# A nanobody against the toxin RelE

The target, RelE from Embleya (possibly a single domain of it): MSYLVVYDAPAARQKAGLPQPAVAALNDLESALERDPWSVGGRMHSGLKTMREVAFGAFGFITFVIEDNRVRVSVMNVVWTG

The starting nanobody: QVQLQESGGGLVQAGGSLRLSCAASGITSSNYLVAWYRQTPGKQRERIAIIFLFGYTPYVDSVKGRFTISRDDAKNTMYLQMNSLIPEDTAVYYCNLFLLRGGPIDEFWGRGTQVTVSS

Predicted structure:
């Protein structure tokens, strides 16, 4: 099953500002999310198991929500701390 | 304006402990990330611990099991508990905060606090 990874407007702007190493690492994470967003690890939001955060690369993390009924992952924040 | 102030650094013997604090002023929400970095002369600044939005707290291997990052949102203060210190931990320690505002991400740094571990 292949999930569609989409970015909401704030996350898309955050993604657009990433340096090249962050872009490469995020692309790797996107591929993993497309294959199985439930298996990428990270931390679940305490109030909603479909809402998660996960690290990417040496300095990055995203927050996202898994929408199984739409076979979709919606990314809400993209942060690079490097 | 957000400002970060580290405290708690100093001289300690190997095997000892220190607790660093980072007080944030000028913050009106808890929607932020907090991290500790350290730097020795001639080396790049290294992120040693971070708290993500949902509480995930990865550490670099060299401090894992010895250092604990935490935060107190009521006080807007972040902490680094450093145990079993070794001379290689000697560095300037910096707190770092990323404020999330639904688009732009604002980054802030403290001035740093010196930790010196004697053998």

The site spanned target strands bearing Glu53, Phe61 and Val79, loops bearing Arg43 and Thr81, and a helix bearing Gln14. The binder's CDR2 loop lay against Glu53 and Phe61, its CDR3 loop reached Gln14 and Val79, and its framework hydrogen-bonded to Thr81. Numbering is sequential along each chain and follows no antibody scheme.

All structures, and every judgment that binding rose, fell or held, were computed rather than measured. Each candidate was made from and compared with the best design so far, called the parent.

## Around Phe61 and the target helix

The first candidate changed leucine 33 to isoleucine in CDR1, where leucine touched target Phe61 and Val79. The replacement was notable for leaving predicted binding about the same, and was not kept. Isoleucine reached only Phe61, and binder Phe52 lost target Glu53 and Ala55, apparently at little cost.

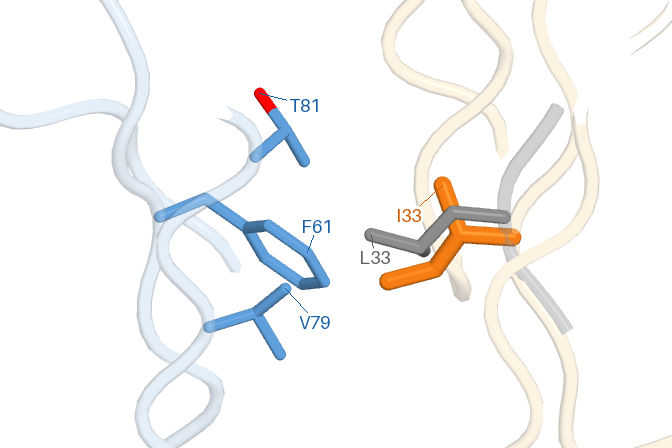
Leucine 33 to isoleucine beside target Phe61, Val79 and Thr81, with the old side chain gray, the new one orange and target residues blue. In every panel, a dashed line is a polar contact in that particular model; the discussion ignores those that don't recur across predictions.

Isoleucine 50 to proline came with phenylalanine 52 to isoleucine, both in CDR2. Ile50 had rested on target Thr81, and Phe52 on Glu53, Ala55 and Phe61. With both in place, the binder was expected to bind worse. No reliable pose emerged, and neither replacement could be blamed alone.

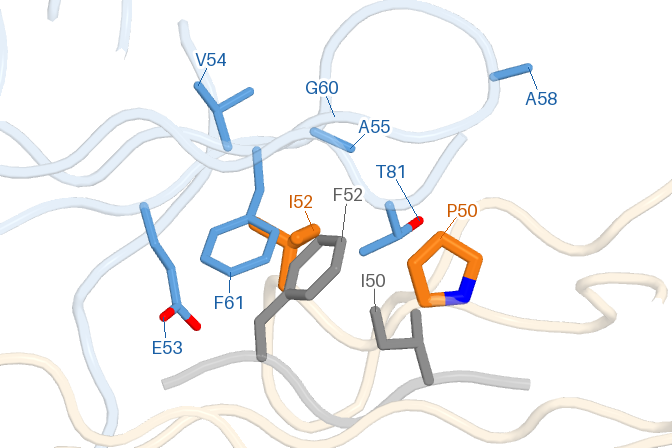
Isoleucine 50 to proline and phenylalanine 52 to isoleucine, near target Glu53, Phe61 and Thr81.

Glycine 103 to tyrosine altered a CDR3 residue whose backbone hydrogen-bonded to target Gln14. Predicted binding deteriorated. The complex was too uncertain to show why.

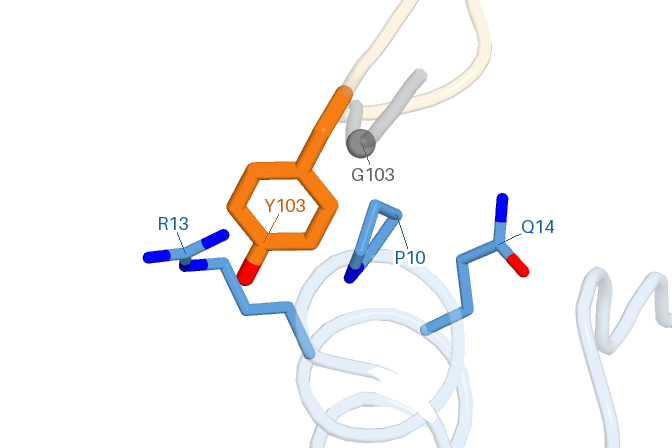
Glycine 103 to tyrosine, laid onto the parent's pose beside target Pro10, Arg13 and Gln14.

Phenylalanine 52 to methionine was paired with glutamate 107 to glutamine. Phe52 lay against target Glu53, Ala55 and Phe61, while Glu107 in CDR3 had no lasting contact. Introducing the pair improved computed binding, and this candidate became the parent. Met52 kept Glu53 and Phe61, and Gln107 remained unengaged. Binder Ile50 and Pro58 now met Phe61 in place of Leu33 and Leu53, and binder Arg47 lost its bond to the target's Ala58 backbone. Flexible methionine may have allowed this repacking, although removing a negative charge could also have mattered.

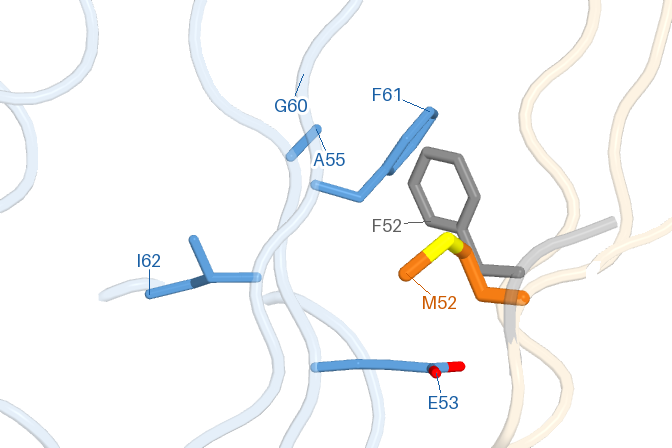
Phenylalanine 52 to methionine, beside target Glu53, Ala55 and Phe61.

Methionine 52 to tyrosine accompanied isoleucine 105 to leucine. Met52 had touched target Glu53 and Phe61, and Ile105 in CDR3 had bridged Gln14 and Val79. Modelled association was disfavored relative to the parent. Without a dependable pose, the cause stayed unresolved.

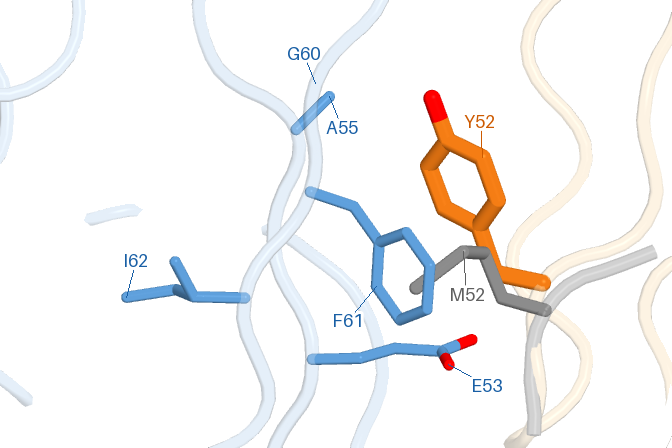
Methionine 52 to tyrosine, beside target Glu53, Ala55 and Phe61.

Glycine 102 to proline changed a CDR3 residue whose backbone bonded to target Arg13. The replacement stood out for greatly impairing predicted binding. The binder could not be placed with confidence, but proline restricts the backbone and lacks an amide hydrogen, and either property might have upset the loop.

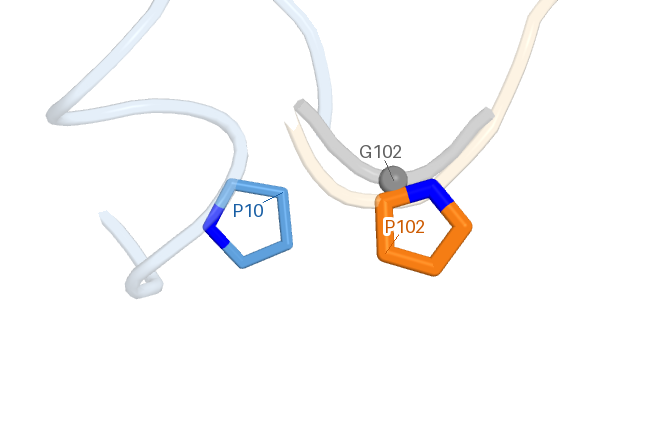
Glycine 102 to proline, laid onto the parent's pose near target Pro10.

Isoleucine 105 to threonine altered the side chain lying on target Gln14 and Val79. With threonine in place, the binder was predicted to bind worse. Its pose was uncertain, though a smaller, polar residue would plausibly cover valine less well.

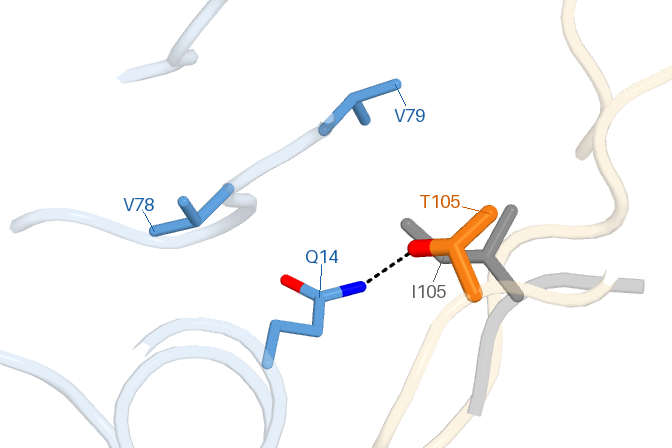
Isoleucine 105 to threonine, near target Gln14, Val78 and Val79.

## CDR2 along the Glu53 strand

Tyrosine 56 to leucine replaced a ring that touched target Arg43, Glu53 and Phe61. Computed binding improved, and the candidate became the parent. Leu56 kept Arg43 and Glu53, including its backbone hydrogen bond to the latter, and exchanged Phe61 for Gly42 and Val54. The compact side chain perhaps fitted more closely between the target's loop and strand.

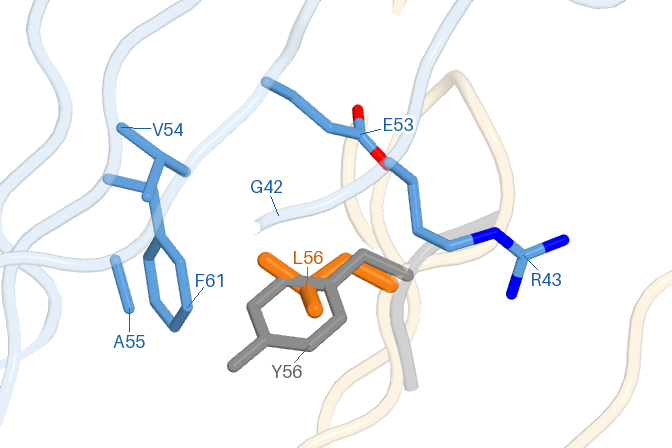
Tyrosine 56 to leucine, among target Gly42, Arg43, Glu53, Val54 and Phe61.

Proline 58 to leucine changed another neighbor of target Phe61. Introducing it brought a gain in predicted binding, and it was carried forward. Leu58 still met Phe61 and binder Leu33 returned to that ring, while binder Tyr37 lost its bond to the target's Thr81 backbone. Better nonpolar enclosure of Phe61 was a possible reason.

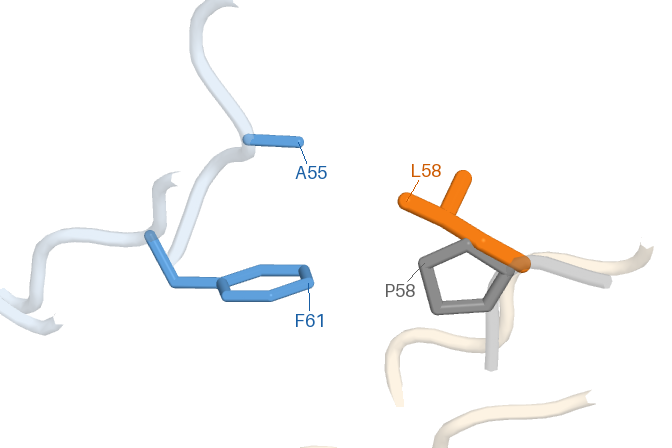
Proline 58 to leucine, beside target Ala55 and Phe61.

Leucine 53 to tyrosine came with leucine 58 to tryptophan. The Leu53 backbone had bonded to target Glu53, and Leu58 had rested on Phe61. Modelled association was strongly disfavored. Tyr53 kept the bond and reached target Thr63, but Trp58 found no steady partner. Tryptophan may have been too bulky, although its effect was not isolated.

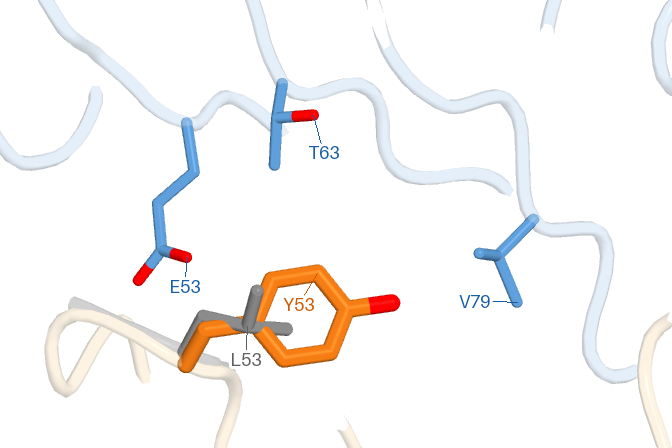
Leucine 53 to tyrosine, near target Glu53, Thr63 and Val79.

## CDR3 against the helix

Glycine 102 to methionine was combined with isoleucine 105 to threonine. Gly102 now only grazed target Pro10, while Ile105 lay on Gln14 and Val79. The pair was of interest for weakening predicted binding. Met102 reached target Arg13, but Thr105 was disengaged, and binder Leu33, Leu100 and Gly103 lost target Phe61, Val79 and Gln14, respectively. Threonine's earlier result suggested that it contributed.

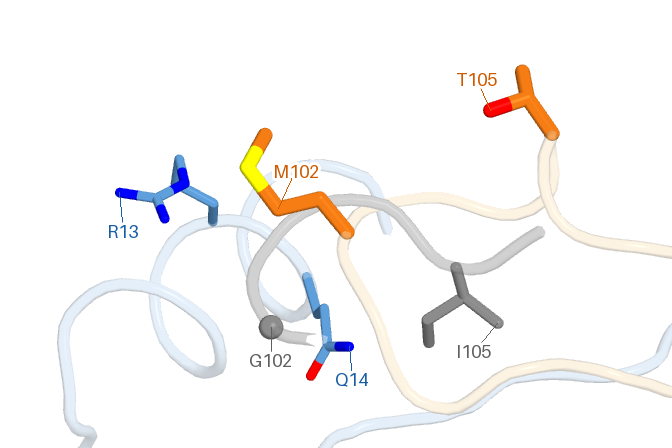
Glycine 102 to methionine and isoleucine 105 to threonine near target Arg13 and Gln14, with the parent laid onto the new pose.

Glycine 103 to tyrosine recurred on the current parent, where the glycine backbone still bonded to target Gln14. With it in place, the binder was expected to bind about as well, and the parent stayed. Tyr103 lay against target Arg13 and Gln14, while binder Gly102 took over the hydrogen bond, perhaps compensating. The same replacement thus seemed to depend on its surroundings.

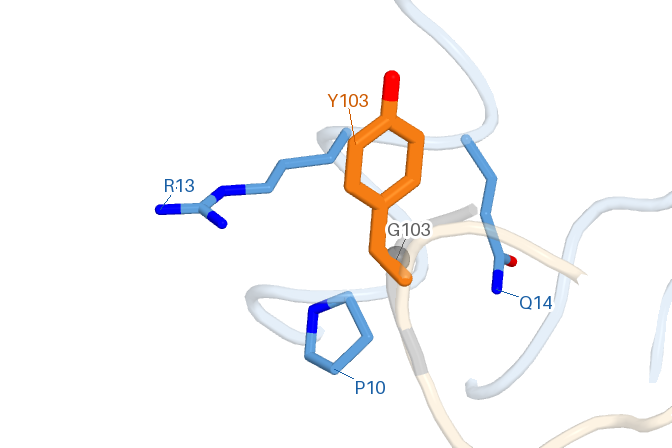
Glycine 103 to tyrosine, beside target Pro10, Arg13 and Gln14.

## The rim of Phe61

Isoleucine 50 to proline, now alone, changed a residue touching target Phe61. Predicted binding deteriorated. Pro50 still met the ring and contacts appeared elsewhere, so the contacts did not explain the decline. Proline may have strained the binder's own strand.

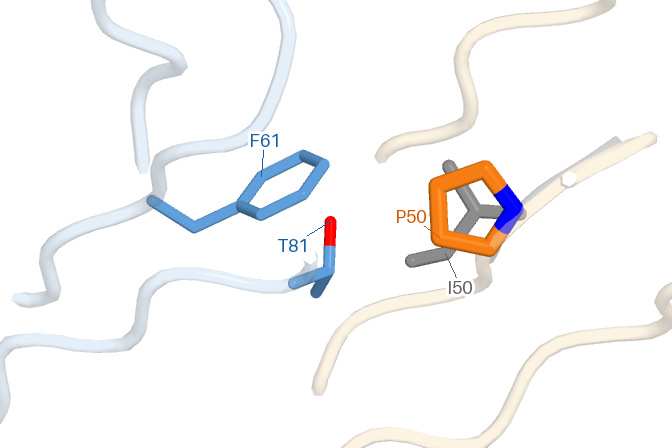
Isoleucine 50 to proline, near target Phe61 and Thr81.

Leucine 58 to isoleucine moved the branch of a side chain resting on target Phe61. Introducing it gave no appreciable shift in computed binding, and leucine was retained. Ile58 made the same contact, suggesting that either aliphatic shape served.

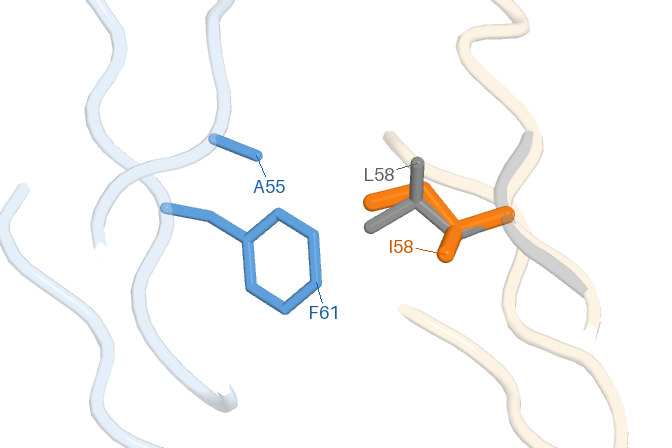
Leucine 58 to isoleucine, beside target Ala55 and Phe61.

Leucine 56 to asparagine accompanied leucine 58 to phenylalanine. Leu56 had touched target Gly42, Glu53 and Val54, and Leu58 had touched Phe61. Predicted association was far less favorable than the parent's. Asn56 kept Glu53 but traded Gly42 and Val54 for Arg43, Phe58 added Ala55, and binder Gly55 lost its backbone bond to target Arg43. Polarity at 56, aromatic bulk at 58, or both could have been responsible.

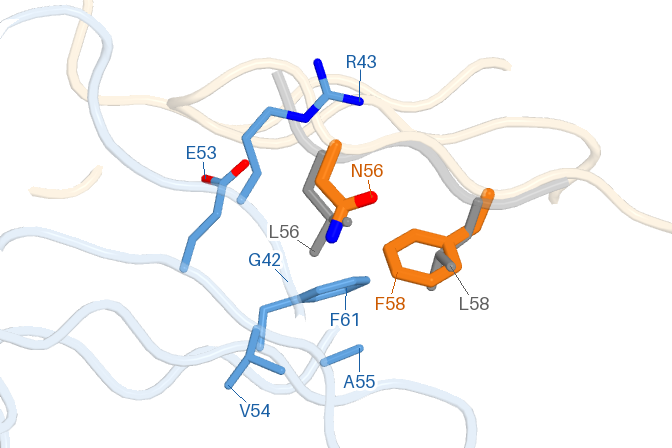
Leucine 56 to asparagine and leucine 58 to phenylalanine, near target Gly42, Arg43, Glu53, Val54 and Phe61.

## The His45 and Thr81 patches

Phenylalanine 54 to glutamine replaced a CDR2 ring nestled among target Arg43, Met44, His45, Met51, Arg52 and Glu53. The replacement was notable for a large loss of predicted binding. Gln54 kept its backbone bond to Glu53 but lost Met51 and Arg52, while binder Gly55 and Leu56 lost target Arg43 and Gly42, respectively. A polar amide probably could not supply the ring's broad nonpolar surface.

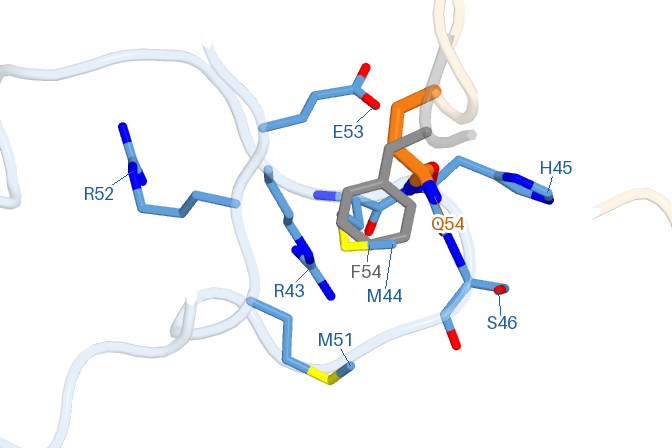
Phenylalanine 54 to glutamine, among target Arg43, His45, Met51, Arg52 and Glu53.

Phenylalanine 98 to histidine changed a CDR3 ring lying on target Thr81. With histidine in place, the binder was expected to bind worse. His98 met Val79 instead, and binder Gly103 and Ile105 lost their target contacts. The smaller, more polar ring may have let CDR3 shift.

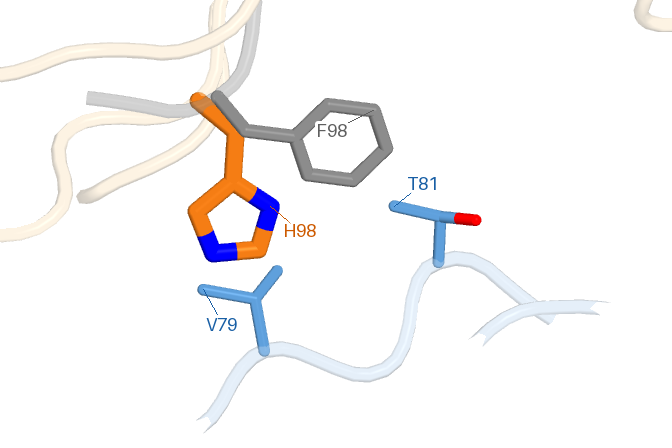
Phenylalanine 98 to histidine, beside target Val79 and Thr81.

Phenylalanine 54 to leucine altered the ring between the target's His45 loop and Glu53 strand. Computed binding deteriorated, though less than with glutamine. Leu54 still touched target His45, Met51, Arg52 and Glu53 and made backbone bonds to Arg43 and Glu53, but no longer packed against Arg43 or Met44. Both size and nonpolar character appeared to count.

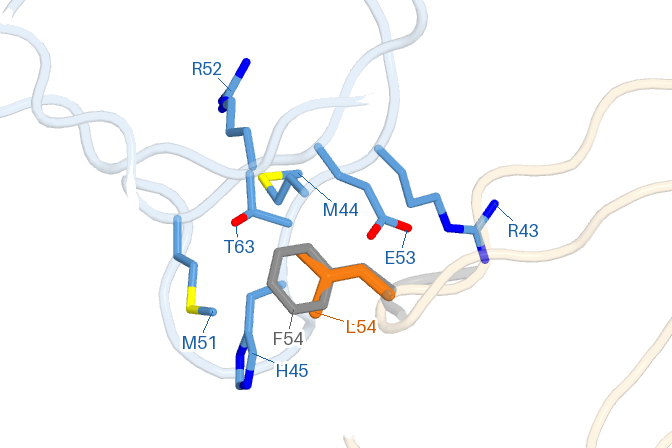
Phenylalanine 54 to leucine, among target Arg43, Met44, His45, Met51 and Glu53.

Phenylalanine 98 to tyrosine added a hydroxyl to the ring on target Thr81. Introducing it left predicted binding essentially unchanged, and it was not kept. Tyr98 held the same contact, suggesting that the six-membered ring was the useful feature.

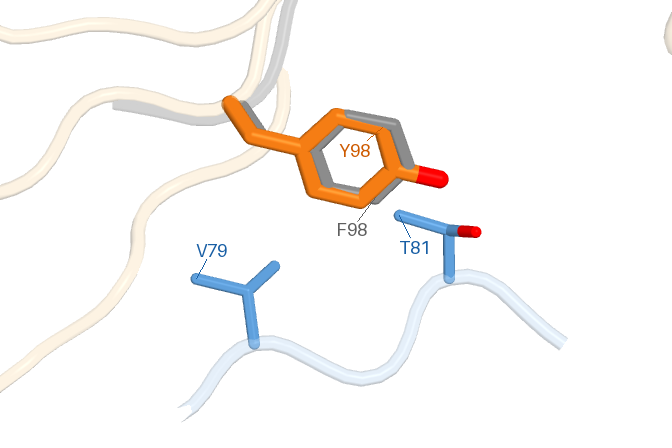
Phenylalanine 98 to tyrosine, beside target Val79 and Thr81.

## The whole interface

The best design overall: QVQLQESGGGLVQAGGSLRLSCAASGITSSNYLVAWYRQTPGKQRERIAIIMLFGLTLYVDSVKGRFTISRDDAKNTMYLQMNSLIPEDTAVYYCNLFLLRGGPIDQFWGRGTQVTVSS

It carried phenylalanine 52 to methionine, tyrosine 56 to leucine, proline 58 to leucine and glutamate 107 to glutamine. It was predicted to bind far better than the starting nanobody, with moderate confidence in the modelled interface.

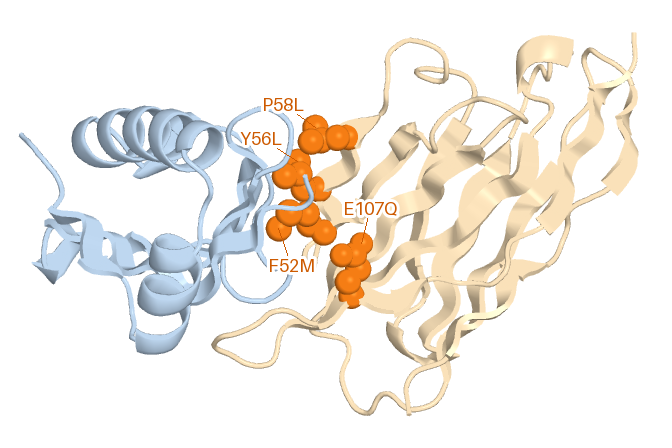
The final complex, with the target pale blue, the binder pale orange and the side chains that differ from the start as orange spheres.

The predictions favored a binder whose CDR2 backbone, from positions 53 to 56, hydrogen-bonded to target Glu53, with phenylalanine at 54 against His45 and Met51 and leucine at 56 against Gly42 and Val54. Around target Phe61 they favored nonpolar, nonaromatic side chains: isoleucine at 50, leucine or isoleucine at 33 and 58, and methionine at 52, whose contribution was never separated from that of Gln107. In CDR3 they favored phenylalanine or tyrosine at 98 on target Thr81, isoleucine at 105 across Gln14 and Val79, and a backbone able to bond to Gln14.

They disfavored proline at binder positions 50 and 102, glutamine or leucine at 54, histidine at 98 and threonine at 105. Aromatic residues at 58 also fared poorly, though only in paired replacements, and tyrosine at 103 was at best neutral.